Side-chain replacements in a minibinder for phosphoribosylglycinamide formyltransferase

The target is phosphoribosylglycinamide formyltransferase from Gammaproteobacteria, an enzyme of purine biosynthesis.

Target sequence: MANKISLAVLISGNGSNLQAIIDNIKNQKLKADIKIVISNNIDAPGLEKAKASNIKTTCINHKNFKSRELFDDEIIKEIEDQDVDLIVLAGFMRVLSSKFVNKYKRKIINIHPSLLPKYPGLNTHEKVIENNDIEHGVTVHLVEEGLDSGPIIGFAKLKIHENEDEESLKKRIHKLEHFIYPKIISEIQEKKIKIENKIYHEGNIYKHGKEFFI

The starting binder, 71 residues long: MSKYVRNIGPYGGEQVFIDFMKSLDEEEKEIFKKAGISLDPDKINAEALDKLTDEQLNIIEDVVQKKFSDE

Structure prediction before any mutation:
């Protein structure tokens, strides 16, 4: 019944989460329309993944702009032409300005390879192994103004195998990312997730985000 | 309010930047030193990050992009 959700996807690199979203659209698990894929890196393999699926792409090289505000203004221009519902960060490695975030308030989502608030920084797979953690996971959250990560929408977790190395854990976490990111977008499209003043999952508020299970 | 959302790549907040600065190898440290970027993790906070120039932020982001290019 609901119309497709229109997406802009921002990348800087490989675009494995972009490909997972594309795959879920193709297999009809996600009713979405990727209006544009934007990269700051002309060599990002994710651009080729988008082109292979006949998705509009553009590269906006940050080095061509005298200021970060002018760079952000060009991204805004490209997104506005497409009239999108949601901005999806999928390995986008640029700091977003407060101007950009305030323009798209409550419309920007990101995925982070940890169980936030644990390990909000880098090298999360290494850190969970070094700290002998028994669980790891992925968090999807809004990108909002502030010092901390934005409100958590949802998360998925797995148990770390005994003596598991970083490479194995990273691959398993990638699979978890490829599950949860398209799933959350689908539930936003279906109105099961409502992003208003607060985040509602079928009318309920989850203080730490809702857990998703494969 | 900070002039940037502190989201270097898919992450945000001061702790992301602190962790990144602690992970630098010697070549990366020299790049940051020459660019006038403080290497002291105890002085990293939202106010200090807001004082970075666009050029300094670009240098940081270029290093981040190289370290995480397969993401």
């Amino acid at each position: 019944m609901a119309n497709k959700i229109s997406l802009a996807v921002l990348i800087s690199g490989n675009g494995s989460n972009l490909q997972a979203i594309i795959d879920n659209i193709k297999n009809q698990k996600l009713k979405a329309d990727i209006k544009i894929v934007i990269s700051n890196n002309i060599d990002a393999p994710g651009l080729e993944k988008a082109k292979a699926s006949n998705i509009k792409t553009t590269c906006i090289n940050h080095k061509n702009f005298k200021s970060r505000e002018l760079f952000d203004d060009e991204i805004i221009k490209e997104i506005e032409d497409q009239d999108v519902d949601l901005i999806v960060l999928a390995g986008f490695m640029r700091v977003l300005s407060s101007k950009f975030v305030n323009k798209y308030k409550r419309k920007i989502i990101n995925i982070h390879p940890s169980l936030l608030p644990k390990y909000p920084g880098l090298n999360t797979h290494e850190k969970v192994i070094e700290n002998n953690d028994i669980e790891h996971g992925v968090t999807v959250h809004l990108v909002e103004e502030g010092l901390d990560s934005g409100p958590i929408i949802g998360f998925a977790k797995l148990k770390i195998h005994e003596n598991e190395d970083e490479e194995s854990l990273k691959k398993r976490i990638h699979k978890l990312e490829h599950f949860i990111y398209p799933k959350i977008i689908s539930e936003i499209q279906e109105k099961k997730i409502k992003i208003e003043n607060k985040i509602y999952h079928e009318g309920n508020i989850y203080k730490h985000g809702k857990e998703f299970f494969i | 309010m900070s002039k940037y959302v502190r989201n270097i790549g898919p992450y945000g907040g001061e702790q992301v930047f602190i962790d990144f600065m602690k992970s630098l190898d010697e070549e990366e440290k020299e790049i940051f030193k020459k660019a006038g970027i403080s290497l002291d993790p105890d002085k990293i906070n939202a106010e200090a990050l807001d004082k970075l120039t666009d050029e300094q932020l670009n240098i940081i982001e270029d290093v981040v992009q190289k370290k995480f290019s397969d993401e």

The site consists largely of loops. It offers nonpolar surface at target Met93, Val95 and Leu122, and positive charges at target Arg68, Arg94, Lys127 and Lys170. All structures and binding effects here are computed, and none is measured. Each variant is made from the best design so far, the incumbent, and compared with it.

The first variant is E14A/E61I. Binder Glu14 only grazes target Leu147, while binder Glu61, in helix 4, forms salt bridges with target Arg68 and Arg94 and hydrogen-bonds to the Val95 backbone. Predicted binding is weaker, so the starting design stays. The variant cannot be placed reliably on the target. Isoleucine's inability to replace those polar bonds is a plausible cause.

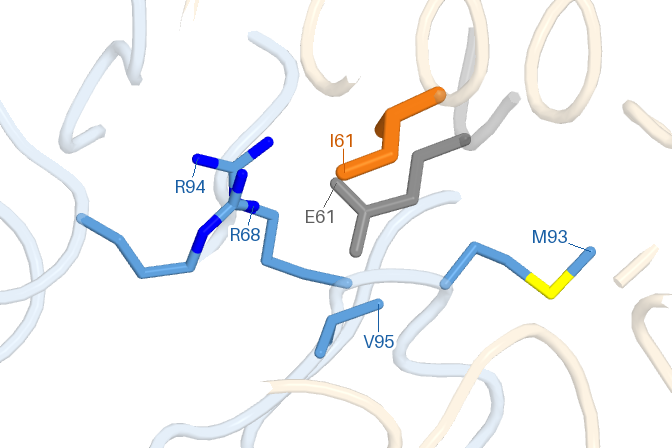
E61I, with the old side chain in gray, the new one in orange, and target Arg68, Met93, Arg94 and Val95 in blue. In every panel, a dashed line is a polar contact in that particular model; the discussion ignores those that don't recur across predictions.

R6L/E14N changes binder Arg6, a loop residue with no lasting target contact, and Glu14 in helix 1, beside target Leu147. The result is a predicted gain, and both replacements carry forward. Neither new side chain adds a contact, but binder Asn7 now meets target Val143, binder Ile8 meets target Met93, and binder Gly9 pairs backbones with target Phe92. The benefit may come indirectly, from a better-seated loop.

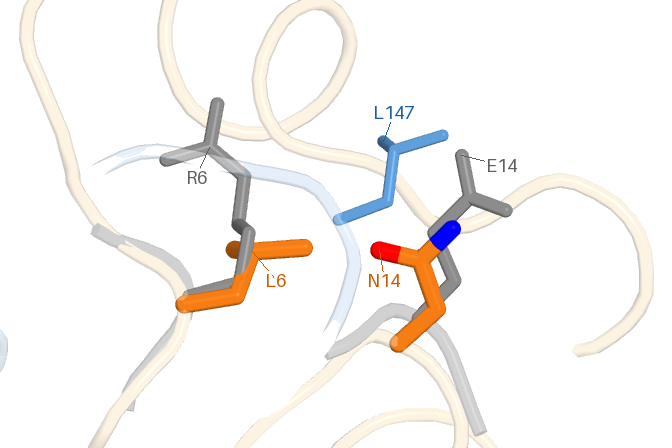
R6L/E14N, shown with target Leu147.

N7Y/G9S replaces binder Asn7, which rests on target Val143, and binder Gly9, the backbone partner of target Phe92. Predicted binding is essentially unchanged, and the incumbent remains. The tyrosine reaches target Leu89, Leu96, Asn110, His141 and Val143, while the serine keeps the backbone bond and adds a hydrogen bond to target Asn110. Backbone bonds lost at binder Pro10 and Glu71 may offset these additions.

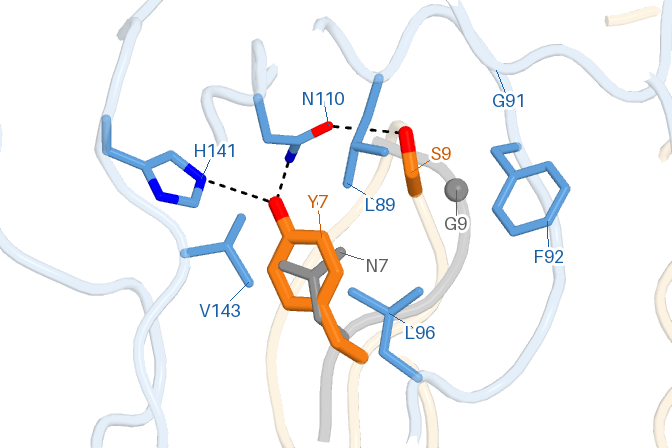
N7Y/G9S among target Leu89, Phe92, Leu96, Asn110, His141 and Val143.

In S2D/G12T, binder Ser2 starts with a backbone hydrogen bond to target Ser98, and binder Gly12 only skims target Pro120. The variant is predicted to bind better and becomes the incumbent. The aspartate loses that bond, while the threonine lightly touches target Asn110, His112, Pro120, His141 and Asp148. Threonine may fill space and restrain a flexible loop, although its effect is not isolated.

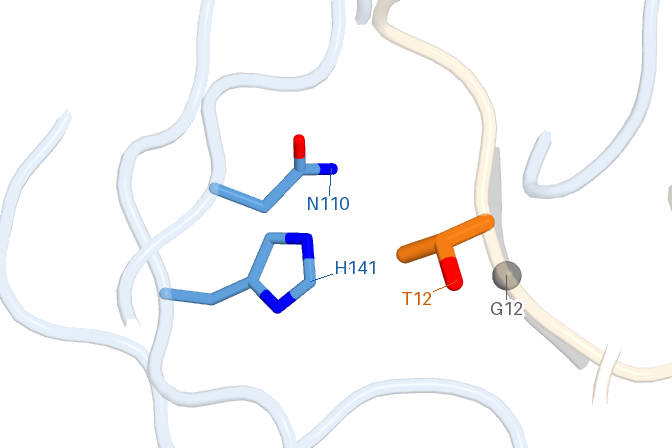
G12T beside target Asn110 and His141.

I8P/A46N alters binder Ile8, which in this incumbent leans on target Leu122, and binder Ala46, in helix 3, which has no steady partner. A large predicted loss follows, and the pair is dropped. The proline holds no contact, the asparagine just brushes target Leu147, and binder Asn7 loses its bonds to the backbone of target Phe92 and Arg94. Proline's rigid ring may bend the loop out of register.

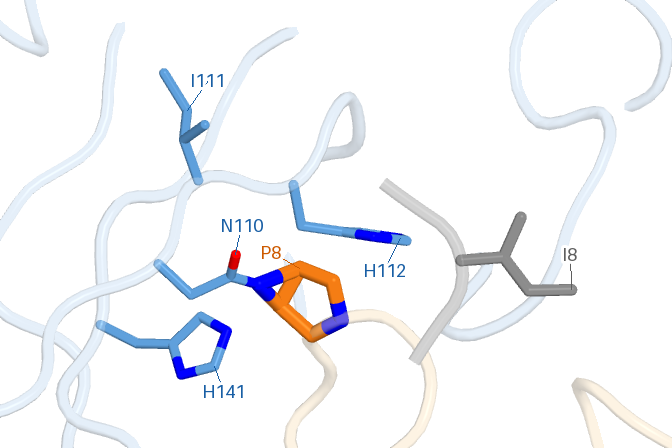
I8P, with the old binder overlaid on the new pose, near target Asn110, Ile111, His112 and His141.

Next comes Y4R/D62L. Binder Tyr4 lies against target Val95 and Ser97, and binder Asp62, in helix 4, hydrogen-bonds to target His62. This variant is predicted to bind worse and is set aside. The arginine retains only target Val95, and the leucine scarcely reaches His62. Either reduced packing or the missing hydrogen bond could be responsible.

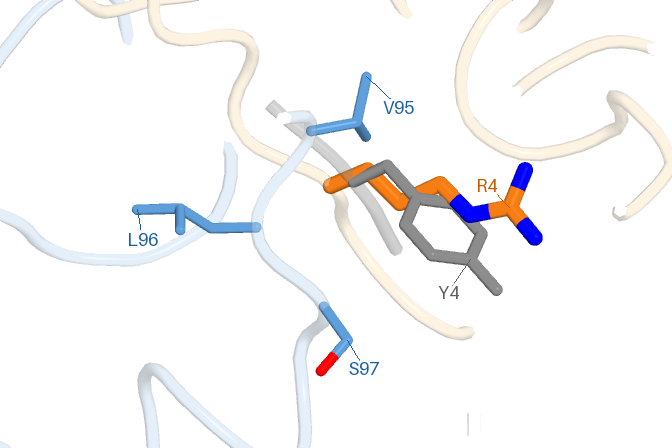
Y4R with target Val95, Leu96 and Ser97.

V5S/P10A trims two loop residues. Binder Val5 packs against target Leu96 and pairs with its backbone, while binder Pro10 touches target Pro113 and makes a backbone hydrogen bond to Asn110. Predicted binding weakens, leaving the incumbent in place. The serine keeps the backbone bond without the packing, and the alanine has no stable contact. The original nonpolar side chains probably help seat the loop.

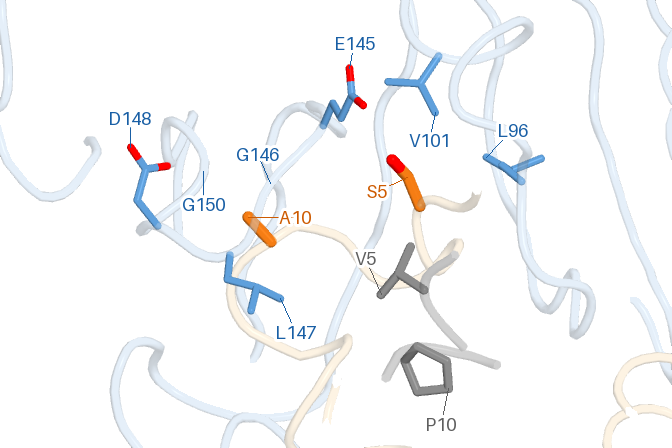
V5S/P10A, with the old binder overlaid on the new pose, near target Leu96, Val101, Glu145, Leu147 and Asp148.

In helix 1, N14S/Q15L replaces binder Asn14, which grazes target Asp148, and binder Gln15, which lies on target Pro120 and Gly121. The outcome is a predicted loss, and neither is kept. The serine brushes target Leu147, the leucine retains only target Pro120, and binder Asn7 loses its bond to target Phe92. These helix positions may influence how the neighboring loop sits.

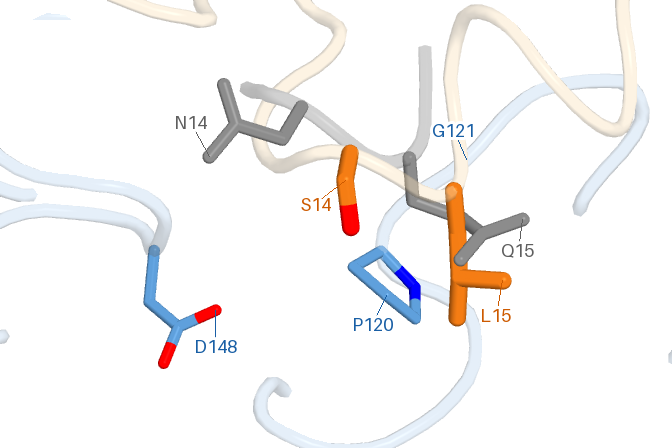
N14S/Q15L alongside target Pro120, Gly121 and Asp148.

T12P/D62E changes binder Thr12, with its light contacts around target His112 and His141, and binder Asp62, the partner of target His62. The incumbent stays, as predicted binding is weaker. Yet the proline packs against target His112, His141 and Ser149, and the glutamate keeps the hydrogen bond. These local contacts do not explain the loss, though rearranged contacts at binder positions 5 to 7 may contribute.

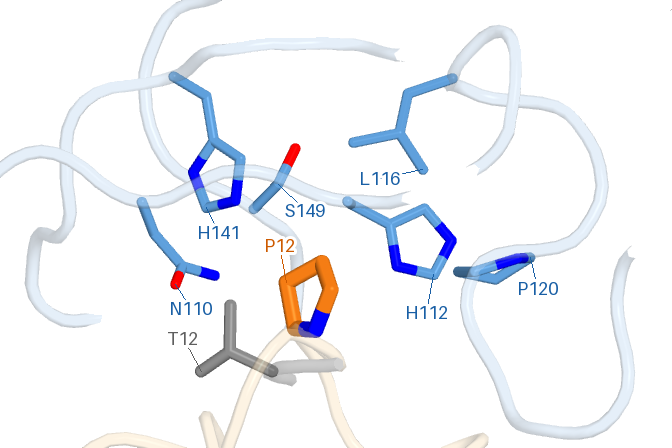
T12P among target Asn110, His112, Leu116, Pro120, His141 and Ser149.

K3N/G9I involves two backbone pairings: binder Lys3 with target Ser98, and binder Gly9 with target Phe92. The variant is predicted to bind far worse and is discarded. The binder shifts, both pairings vanish, and the isoleucine lands on target Val95. Binder Val5 also loses its bond to target Leu96. Since serine is accommodated at position 9 alongside N7Y, isoleucine's branched bulk is a likely problem.

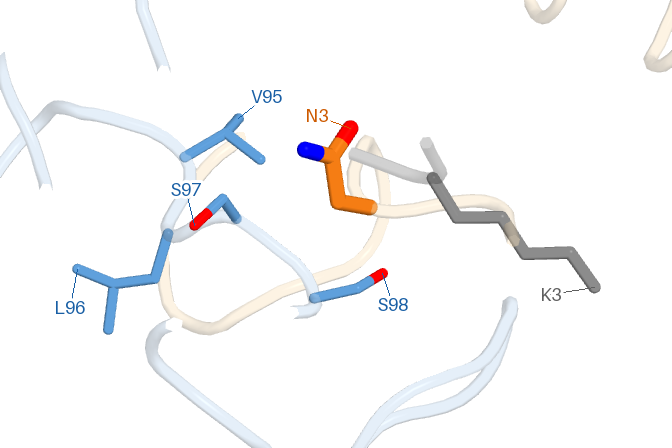
K3N beside target Val95, Leu96, Ser97 and Ser98.

V5S/T12G replaces binder Val5, on target Leu96, and binder Thr12, near target His112. Predicted binding is much weaker, so the incumbent holds. The binder changes position, the serine has no lasting contact, and the glycine merely grazes target Leu147. The loss exceeds that of V5S/P10A, which suggests that threonine at position 12 matters, at least once the valine is gone.

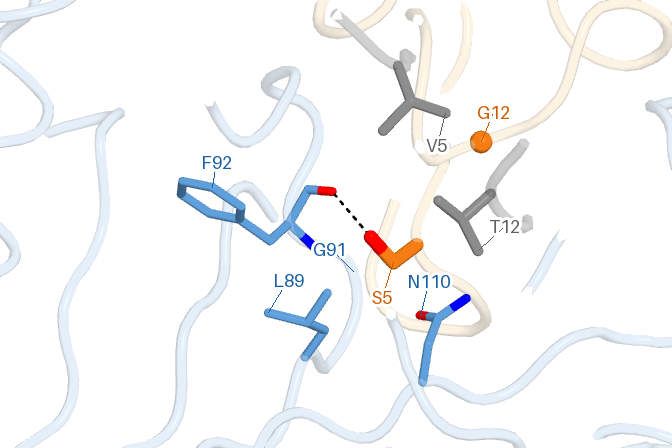
V5S/T12G, with the old binder overlaid on the new pose, near target Leu89, Gly91, Phe92 and Asn110.

D54R/E61K reverses two charges in helix 4. Binder Asp54 hydrogen-bonds to the backbone of target Arg68, and binder Glu61 bridges target Arg68 and Arg94. The predicted loss is large, and the variant is dropped. No dependable bound arrangement emerges, as with E14A/E61I. Repulsion between the new positive charges and the target's arginines is the likely reason.

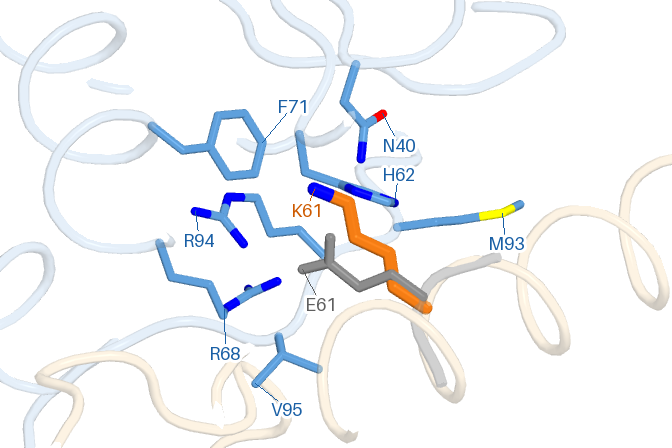
E61K, with the variant overlaid on the earlier pose, near target His62, Arg68, Met93, Arg94 and Val95.

D2S/S69G acts near both ends of the binder, where Asp2 only skims target Ser98 and binder Ser69 has no regular partner. Predicted binding is stronger, making this the incumbent. The restored serine regains its backbone bond to target Ser98, and the glycine brushes target Met93. Binder Val5 now packs against target Val101, Glu144 and Glu145. A better-seated N-terminus, a more flexible tail, or both could account for the gain.

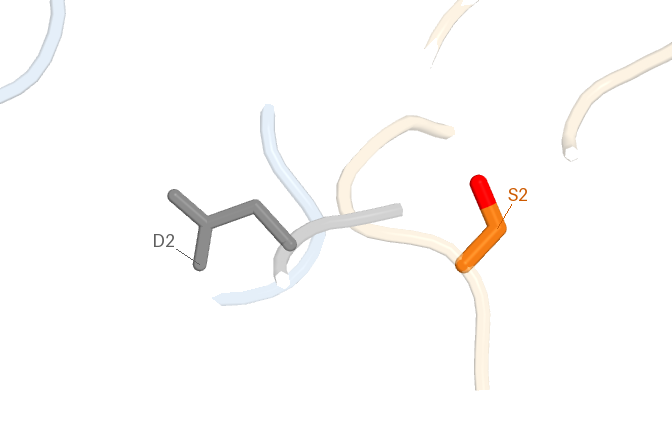
D2S, with the old binder overlaid on the new pose and no target residue near enough to draw.

G9Q/L57E replaces binder Gly9, paired with target Phe92, and binder Leu57, which rests on target Arg68 from helix 4. It brings a large predicted loss and is not kept. The glutamate does form a salt bridge with target Arg68, but the binder shifts, the glutamine moves to target Gly121 and Leu122, and the N-terminal bonds to target Ser98 break. Again, position 9 seems short of room.

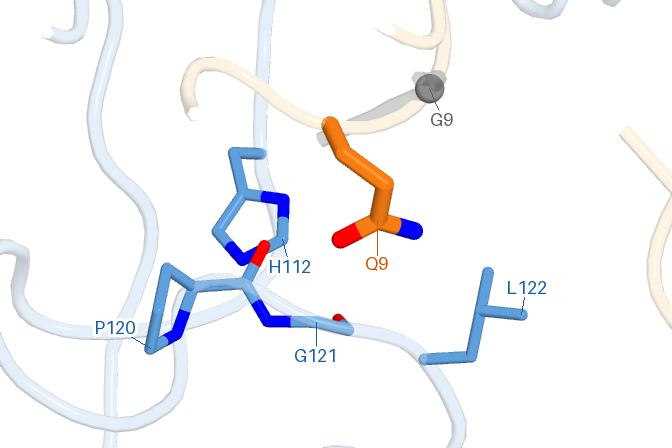
G9Q, with the old binder overlaid on the new pose, near target His112, Pro120, Gly121 and Leu122.

T12N/D70N changes binder Thr12, now nestled against target His112, Leu116, His141 and Ser149 with backbone bonds to His112 and Gly121, and binder Asp70, salt-bridged to target Lys170. The variant is predicted to bind worse, and the incumbent stands. Binder Asn12 hardly reaches target Ser149, and binder Asn70 holds no contact. Lost packing and lost charge pairing may both contribute.

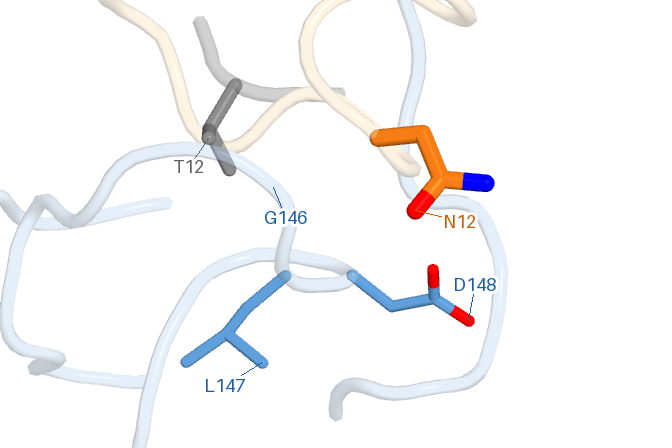
T12N, with the old binder overlaid on the new pose, near target Gly146, Leu147 and Asp148.

The best design overall carries R6L/G12T/E14N/S69G. It is predicted to bind far better than the start, with a confidently modelled interface.

Final sequence: MSKYVLNIGPYTGNQVFIDFMKSLDEEEKEIFKKAGISLDPDKINAEALDKLTDEQLNIIEDVVQKKFGDE

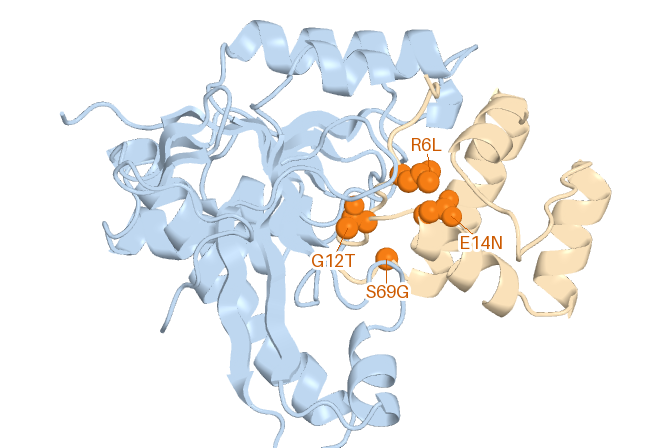
The final complex, with the target in pale blue, the binder in pale orange, and side chains that differ from the start as orange spheres.

Because the replacements come in pairs, lessons about single positions remain inferences. The predictions favor a binder whose N-terminal loop makes backbone hydrogen bonds to target Ser98, Leu96, Phe92, Asn110 and His112. Within that binder loop, they favor aromatic or nonpolar side chains at Tyr4, Val5, Ile8 and Pro10, a very small residue at position 9, and threonine at position 12. Just beyond it, polar Asn14 and Gln15 suit helix 1.

The predictions also favor acidic binder residues facing the target's basic ones: above all Glu61 between target Arg68 and Arg94, supported by binder Asp54, Asp62 and Asp70. They disfavor bulk at binder position 9, proline at position 8, serine at position 5, and a nonpolar or positive residue at position 61. Extra side-chain contacts appear to be worth little when they cost the loop its backbone hydrogen bonds.